# Antibody Fv design against the UPF0102 protein AUH29_15655

The target was AUH29_15655, a UPF0102 family protein from the bacterial candidate phyla, or possibly one domain of it. Its site combined part of a helix with nearby strands and loops, presenting both charged and hydrophobic side chains.

Target sequence: MDERRSADRRRSVGQAAEEAAARCLERAGLTVVARNVRLPEGEIDLVCRQRDLVVFVEVKCRRADWGEAPAAAVSWRKQRRLVRLAQHYLKWKRLETARCRFDVVAVTLDAQGGSHVRHIPAAFDASGIA

Starting Fv: VH: DVQLQESGPSLVKPSQTLSLTCSVTGDSIRKYSWSWIRKFPGNRLEYMGYVSDRGRAFYNPSLKSRISITRDTSKNQYYLDLNSVTTEDTATYYCANQPIDYWGQGTLVTVSA VL: DIVLTQSPATLSVTPGNSVSLSCRASQSISYALHWYQQKSHESPRLLIKYASIRVSGIPSRFRGRGRGTRFRLSINSVETEDFGMYFCQQTKGQLDTFGGGTKLEIK

Co-folded model of the target and the binder:
Amino acid sequence: MDERRSADRRRSVGQAAEEAAARCLERAGLTVVARNVRLPEGEIDLVCRQRDLVVFVEVKCRRADWGEAPAAAVSWRKQRRLVRLAQHYLKWKRLETARCRFDVVAVTLDAQGGSHVRHIPAAFDASGIA
Amino acid sequence: DVQLQESGPSLVKPSQTLSLTCSVTGDSIRKYSWSWIRKFPGNRLEYMGYVSDRGRAFYNPSLKSRISITRDTSKNQYYLDLNSVTTEDTATYYCANQPIDYWGQGTLVTVSA
Amino acid sequence: DIVLTQSPATLSVTPGNSVSLSCRASQSISYALHWYQQKSHESPRLLIKYASIRVSGIPSRFRGRGRGTRFRLSINSVETEDFGMYFCQQTKGQLDTFGGGTKLEIK
Repeated sequence: MDERRSADRRRSVGQAAEEAAARCLERAGLTVVARNVRLPEGEIDLVCRQRDLVVFVEVKCRRADWGEAPAAAVSWRKQRRLVRLAQHYLKWKRLETARCRFDVVAVTLDAQGGSHVRHIPAAFDASGIA
Repeated sequence: DVQLQESGPSLVKPSQTLSLTCSVTGDSIRKYSWSWIRKFPGNRLEYMGYVSDRGRAFYNPSLKSRISITRDTSKNQYYLDLNSVTTEDTATYYCANQPIDYWGQGTLVTVSA
Repeated sequence: DIVLTQSPATLSVTPGNSVSLSCRASQSISYALHWYQQKSHESPRLLIKYASIRVSGIPSRFRGRGRGTRFRLSINSVETEDFGMYFCQQTKGQLDTFGGGTKLEIK
């Protein structure tokens, strides 16, 4: 119960960041084809396509704060989970032979309602992940 | 919305080739992967294979020597050919997209002398 | 091939009662297990994907659970529209496979 209320608040902030990320990705020539893909182990924030390329996107969000830049790094544990989620998505969509890429979009939301977006293509790869 | 319709013969003689067409309306078949699934008497389902959104096929290994799944994007159709059929190939044949959430109505094909 | 064994083969139930259907995999398939319903003279319908994720439009009385090799589909307070065949499907292996089905029928 309390976890759901807390998750709802995070989702509300994450939805603003996700929309900013989606616009940025579209300007970069990617088409957003799915959002918030839920699986038992976790969620994929955005899935994009560019012809035969499937791009799995992690959206990292921070509110603007004095002296802190948004962290773009994704922990090894999160990378492993994202790769497993992506494999399930690719199998489900019958895209196992597609090229794929893992991107990070770092979003800083300022107090005036603006956003600053940094797109990091190919932020990590699936090598070394079983 | 996407709709699928199977068409083809309802009766095929042993040793002949079973050929079915799936006609897709409501969207382009280039957007998805497309599957064939069959249901035997007694309710056993078998995944036969698919053709991908790039036109590549994947086949159930038990059928690989006899099966072909192809598509024609200009007609918005995809096809099943199953060679050298026997009475054990009698089943209801379904076309479906991937992920499997749109199914055709199914067509019963009987293989009988 | 990954074999899926469904049990029981037939369930007879009075509407309003609850049931649980079993699907067991011959090897671990993580959560790559999906549930379909097929009513008489209809095409199969996806109910639950990935063991526990209900497809949009599916009533909340349907609930899936499981991971690894053991999976269940629960139907709370069965309604007359629920009678028919139920199949599990796995997508972990190179080849998708289905269980043999459970027939849900009126008692």

Every statement about binding rests on a prediction for the interface, and the structures were likewise computed, not measured. Binder residues are marked HC (heavy chain) or LC (light chain), and unmarked residues belong to the target. Numbering is sequential along each chain and follows no antibody scheme. The starting Fv served as the initial running best.

## LC Y50L

LC Tyr50, in CDR-L2, lay against Leu39, Pro40, His88 and Trp92 and hydrogen-bonded to the His88 backbone. The takeaway for Y50L was that predicted binding deteriorated. The candidate could not be placed reliably on the target. Leucine is hydrophobic, but probably lacked the broad, flat face needed to span these residues.

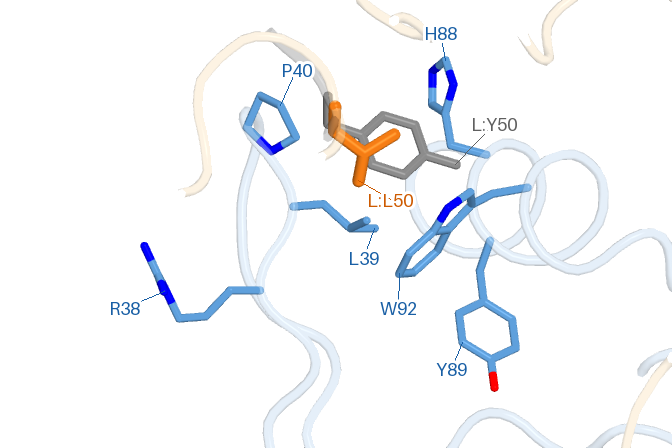
LC Y50L near Leu39, Pro40, His88 and Trp92, with the old side chain gray, the new one orange and target residues blue. Dashes in these pictures mark polar contacts in a single prediction; a bond that most other predictions lack is treated as absent in the text.

## LC K49I and Y50V

This candidate changed both LC Tyr50 and the adjacent framework residue LC Lys49, which also touched Trp92. The pair appeared highly detrimental to predicted binding. No dependable binding geometry emerged. Two short, branched side chains may have left Trp92 poorly covered, though their effects could not be separated.

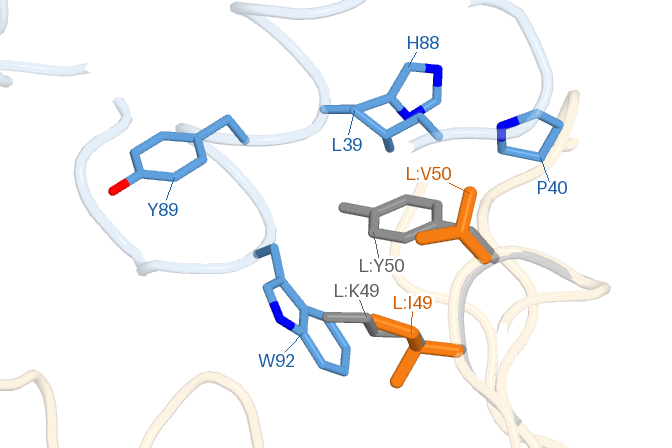
LC K49I and Y50V, overlaid on the earlier design's pose, near Leu39, Pro40, His88 and Trp92.

## HC D53I and LC T91V

HC Asp53, in CDR-H2, formed a salt bridge with Arg49, while LC Thr91, in CDR-L3, only grazed Lys91. Together, D53I and T91V were expected to weaken the complex severely. The model found no convincing arrangement. Both mutations replaced polar groups with hydrocarbon near charged target residues, a possible cost at either position.

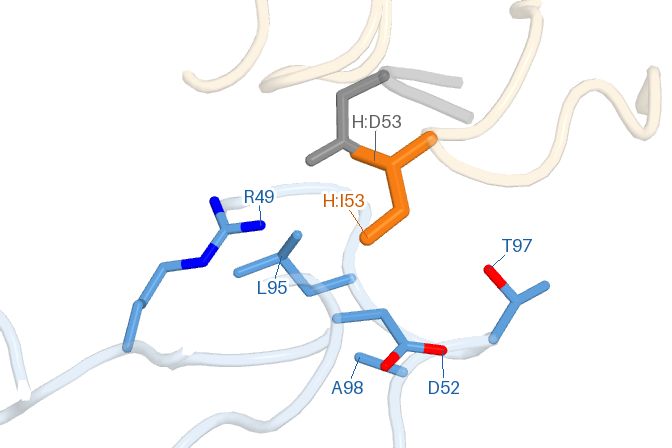
HC D53I near Arg49, Asp52 and Leu95.

## LC Y50G

Y50G removed the LC Tyr50 side chain from its place against Leu39, Pro40, His88 and Trp92. The prediction flagged it as probably far looser than the running best. Its position on the target was uncertain. Glycine fared worse than leucine, suggesting that side-chain surface mattered here.

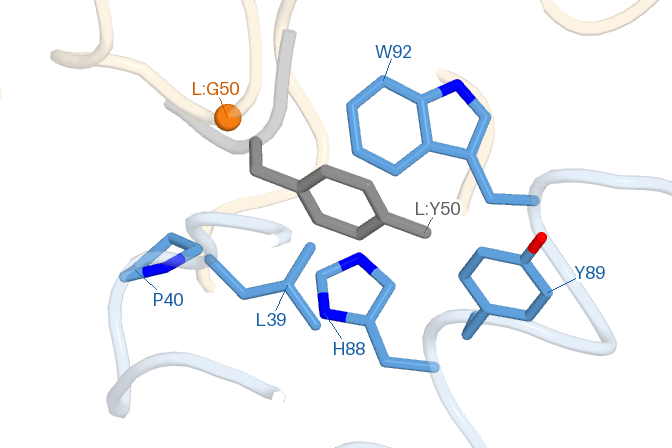
LC Y50G near Leu39, Pro40, His88 and Trp92.

## LC Y31N and S52N

LC Tyr31, in CDR-L1, contacted Leu39, Pro40, Glu41 and His88 and hydrogen-bonded to Glu41. LC Ser52, in CDR-L2, merely brushed Pro40. With asparagine at both positions, predicted binding deteriorated sharply. No trustworthy complex was obtained. Losing the well-connected tyrosine seemed the likelier cause, although neither mutation was tested alone.

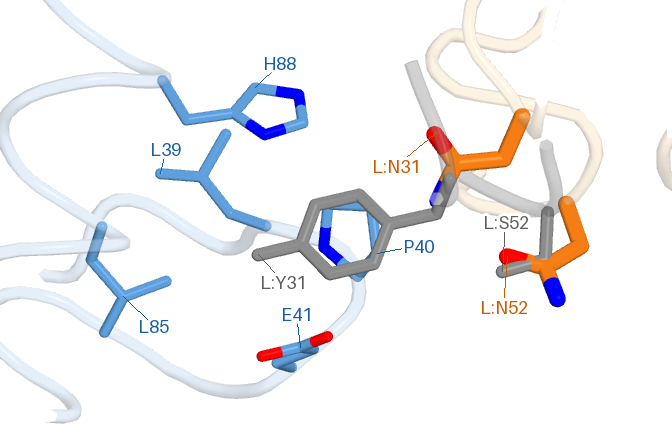
LC Y31N and S52N near Leu39, Pro40, Glu41 and His88.

## HC Y50K

HC Tyr50, in CDR-H2, rested against Arg94 and hydrogen-bonded to Glu96. Y50K appeared strongly detrimental to modelled binding. The Fv had no well-defined placement. Lysine plausibly did double harm, removing an aromatic surface and putting a positive charge beside Arg94.

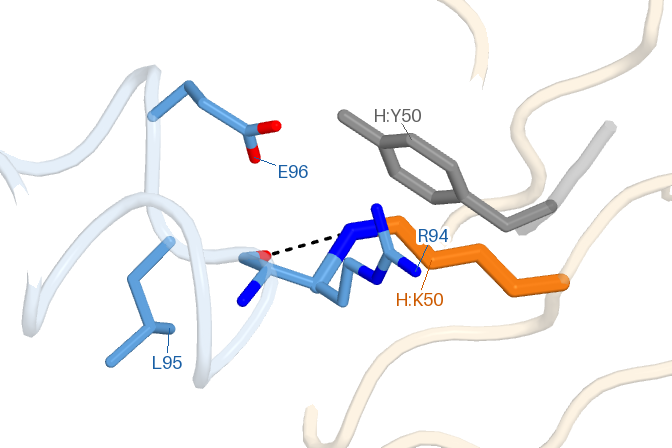
HC Y50K near Arg94, Leu95 and Glu96.

## LC Y31M and H34W

These CDR-L1 mutations replaced LC Tyr31, the hydrogen-bond partner of Glu41, and LC His34, which lay against Trp92. They were expected to weaken the complex greatly. The resulting geometry was too uncertain to assign contacts. Methionine lacks tyrosine's ring and hydroxyl, and the added tryptophan may have crowded Trp92.

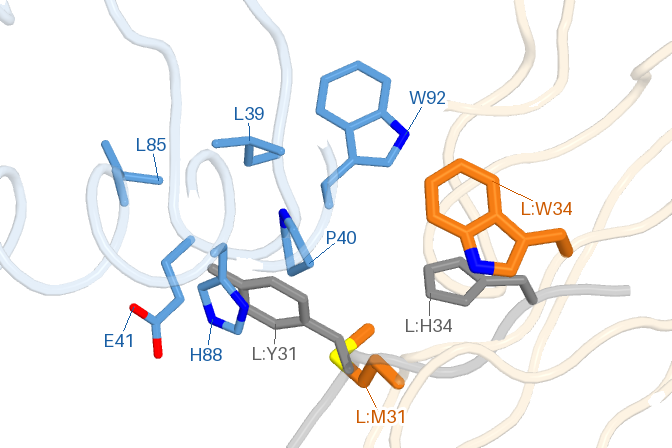
LC Y31M and H34W near Pro40, Glu41, His88 and Trp92.

## HC Y32E and LC Y50F

HC Tyr32, in CDR-H1, had no consistent target contact, while LC Tyr50 offered its ring to the Trp92 patch and its hydroxyl to the His88 backbone. The model flagged Y32E with Y50F as probably tighter than the running best, and both were carried forward.

LC Phe50 kept all four packing partners without the hydrogen bond, suggesting that the ring was what mattered. HC Glu32 had no consistent contact either. LC Tyr31 gained a hydrogen bond to His88 and LC Ile53 reached Arg38, while several polar contacts disappeared, including the salt bridge from LC Asp96 to Lys91. Neither mutation could be credited alone.

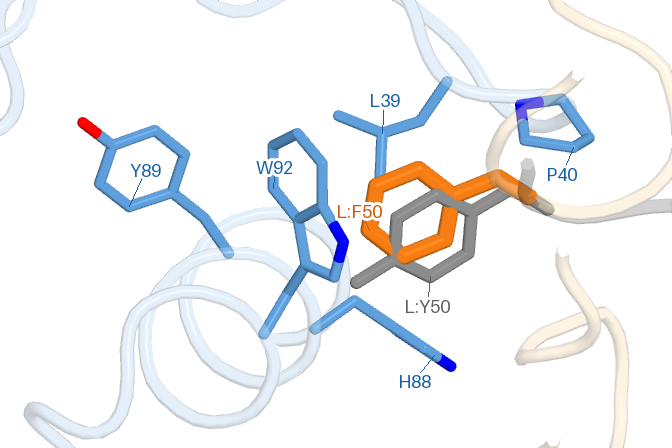
LC Y50F near Leu39, Pro40, His88 and Trp92.

## HC K31Q

HC Lys31, in CDR-H1, made only glancing contact with Arg49. The takeaway for K31Q was that predicted binding improved, and this candidate became the running best. HC Gln31 lay against Arg49 and made a backbone hydrogen bond to it. Removing a positive charge probably eased the approach to the arginine. Elsewhere, the backbone hydrogen bond of LC Gly93 moved from Lys91 to Arg94.

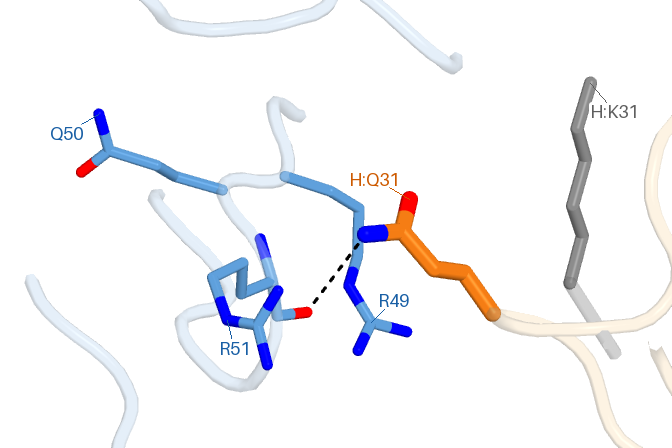
HC K31Q near Arg49, Gln50 and Arg51.

## LC L95W

LC Leu95, in CDR-L3, lightly touched Arg94. L95W appeared detrimental to predicted binding. The tryptophan found no lasting target contact. HC Tyr47 gained contacts with Arg94, but HC Gln31 stopped packing against Arg49, and HC Glu32 lost a salt bridge to Lys93 that it had formed in the running best. The larger ring may have shifted the interface.

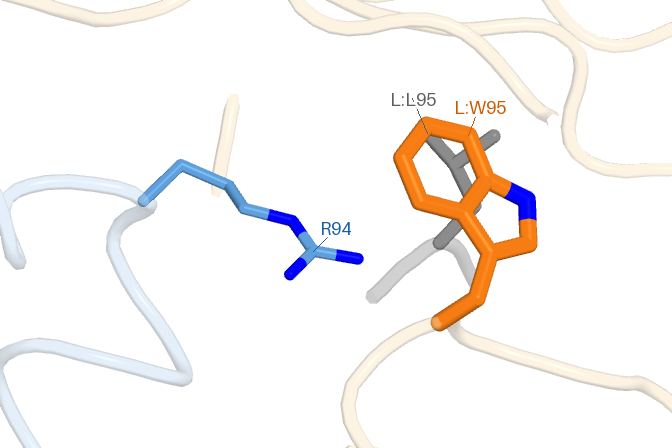
LC L95W near Arg94.

## HC Y50G

In the running best, HC Tyr50 still lay against Arg94 but no longer hydrogen-bonded to Glu96. Y50G was expected to weaken the complex. Glycine made no consistent contact, and HC Tyr47 and HC Phe58 engaged Arg94 instead. These neighbors apparently compensated only partly for the missing ring.

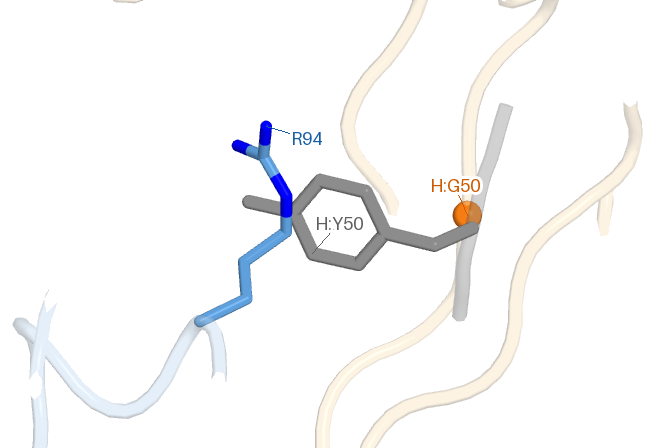
HC Y50G near Arg94.

## LC Y31T

LC Tyr31 covered Leu39, Pro40, Glu41 and His88, hydrogen-bonding to the last two. The prediction flagged Y31T as probably looser than the running best. Threonine only skimmed Pro40, and the salt bridge from LC Arg67 to Glu41 also disappeared. Despite its hydroxyl, threonine was probably too short to do the tyrosine's work.

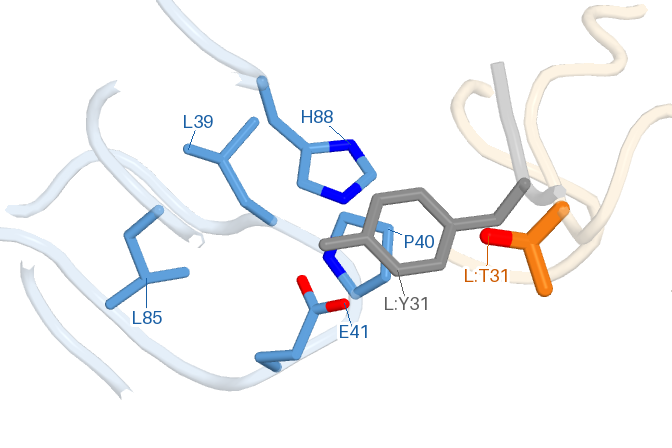
LC Y31T near Leu39, Pro40, Glu41 and His88.

## HC Y50F and Q98N

HC Tyr50 contacted Arg94, and HC Gln98, in CDR-H3, contacted both Lys93 and Arg94. For Y50F with Q98N, the takeaway was that predicted binding deteriorated. Both new residues touched Arg94, and the asparagine hydrogen-bonded to it but no longer reached Lys93. HC Gln31 lost Arg49, and HC Ser33 lost its hydrogen bond to the Arg94 backbone. These losses may have outweighed the new bond, but could not be traced to one mutation.

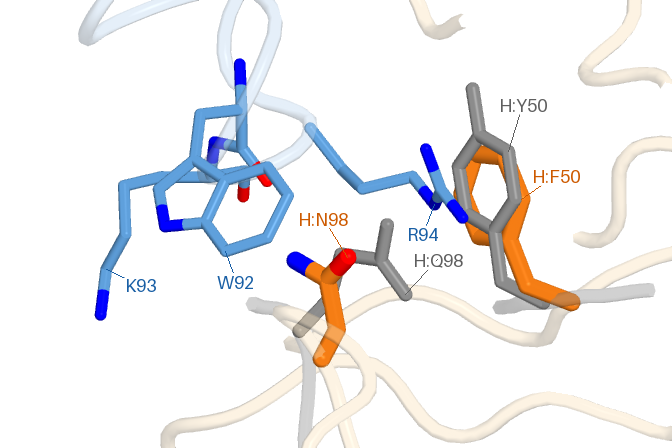
HC Y50F and Q98N near Trp92, Lys93 and Arg94.

## LC K49W and I53T

LC Lys49 lay against Trp92, and LC Ile53, in CDR-L2, against Arg38, Leu39 and Pro40. K49W with I53T appeared very detrimental to computed binding. The model could not settle on a placement. Crowding beside Trp92, loss of hydrophobic surface near Leu39, or both could have been responsible.

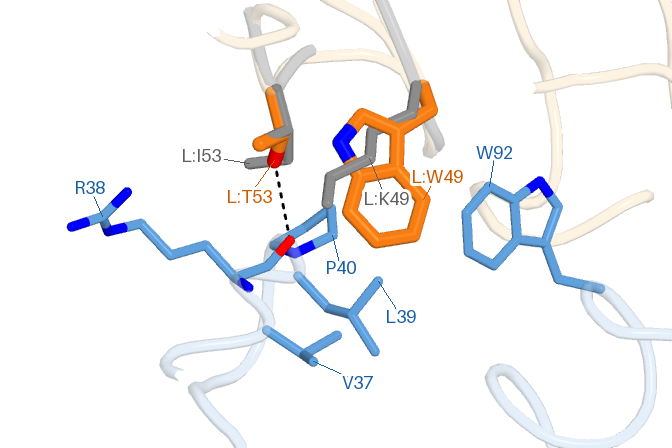
LC K49W and I53T near Arg38, Leu39, Pro40 and Trp92.

## HC Y50P and LC K49S

HC Tyr50 and LC Lys49 touched Arg94 and Trp92, respectively. Y50P with K49S was expected to weaken the complex. Both replacements kept those partners, and backbone hydrogen bonding in CDR-L3 shifted from Arg94 to Lys91. The contacts offered no clear explanation, though smaller side chains may have packed less fully.

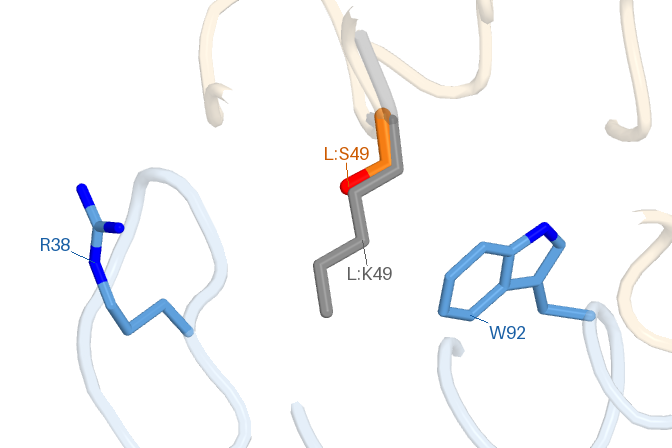
LC K49S near Arg38 and Trp92.

## HC D53N and LC T91S

HC Asp53 formed a salt bridge with Arg49 and touched Leu95, while LC Thr91 now lay against Trp92. The model flagged D53N with T91S as probably tighter than the running best, and both were kept.

HC Asn53 gave up the salt bridge but contacted Leu95 and Glu96, hydrogen-bonding to the Glu96 backbone. LC Ser91 retained Trp92 and added a backbone hydrogen bond to Arg94. A neutral amide may have suited the acidic Glu96 better than aspartate did. Unlike the earlier isoleucine and valine, both residues stayed polar, though their individual contributions were unresolved.

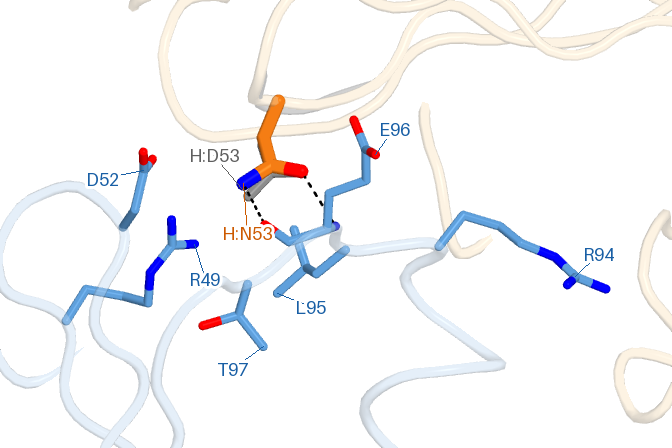
HC D53N near Arg49, Leu95 and Glu96.

## HC P99V and LC G93Q

HC Pro99, in CDR-H3, rested against Trp92, and LC Gly93 made a backbone hydrogen bond to Arg94. With P99V and G93Q, predicted binding deteriorated. Valine touched Trp92 and Lys93, but glutamine had no stable contact. HC Glu32 lost its Lys93 salt bridge, and HC Asn53 no longer packed against Leu95 and Glu96. Replacing proline and glycine may have reshaped both CDR3 loops.

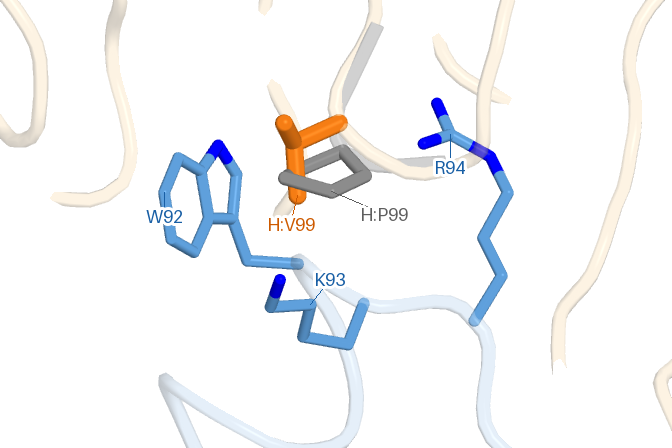
HC P99V near Trp92, Lys93 and Arg94.

## The best design

The best design carried HC K31Q, Y32E and D53N with LC Y50F and T91S. It was predicted to bind far better than the starting Fv, with a confidently modelled interface.

Final Fv: VH: DVQLQESGPSLVKPSQTLSLTCSVTGDSIRQESWSWIRKFPGNRLEYMGYVSNRGRAFYNPSLKSRISITRDTSKNQYYLDLNSVTTEDTATYYCANQPIDYWGQGTLVTVSA VL: DIVLTQSPATLSVTPGNSVSLSCRASQSISYALHWYQQKSHESPRLLIKFASIRVSGIPSRFRGRGRGTRFRLSINSVETEDFGMYFCQQSKGQLDTFGGGTKLEIK

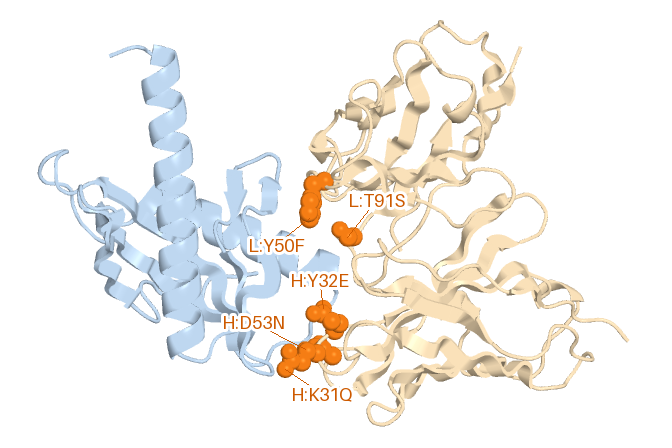
The final complex, with the target pale blue, the binder pale orange and side chains that differ from the start as orange spheres.

## What this target wants from a binder

The predictions favored aromatic cover over Leu39, Pro40, His88 and Trp92. LC position 50 suited a ring, with the hydroxyl dispensable, and LC Tyr31 supplied both a ring and a hydrogen bond to Glu41. LC His34, LC Lys49, LC Ile53 and HC Pro99 lined this patch, and every candidate that altered them fared worse, always alongside a second mutation.

Arg94 formed the other anchor. It was best served by HC Tyr50, HC Gln98, a salt bridge from LC Asp96, and backbone hydrogen bonds from a CDR-L3 with small residues at LC positions 91 and 93. Around it, the favored design placed neutral HC Gln31 by Arg49, acidic HC Glu32 by Lys93, and HC Asn53 and HC Arg56 by Glu96.

The predictions argued against non-aromatic replacements at LC 31, LC 50 and HC 50, positive charge facing Arg49 or Arg94, and extra bulk at LC 95.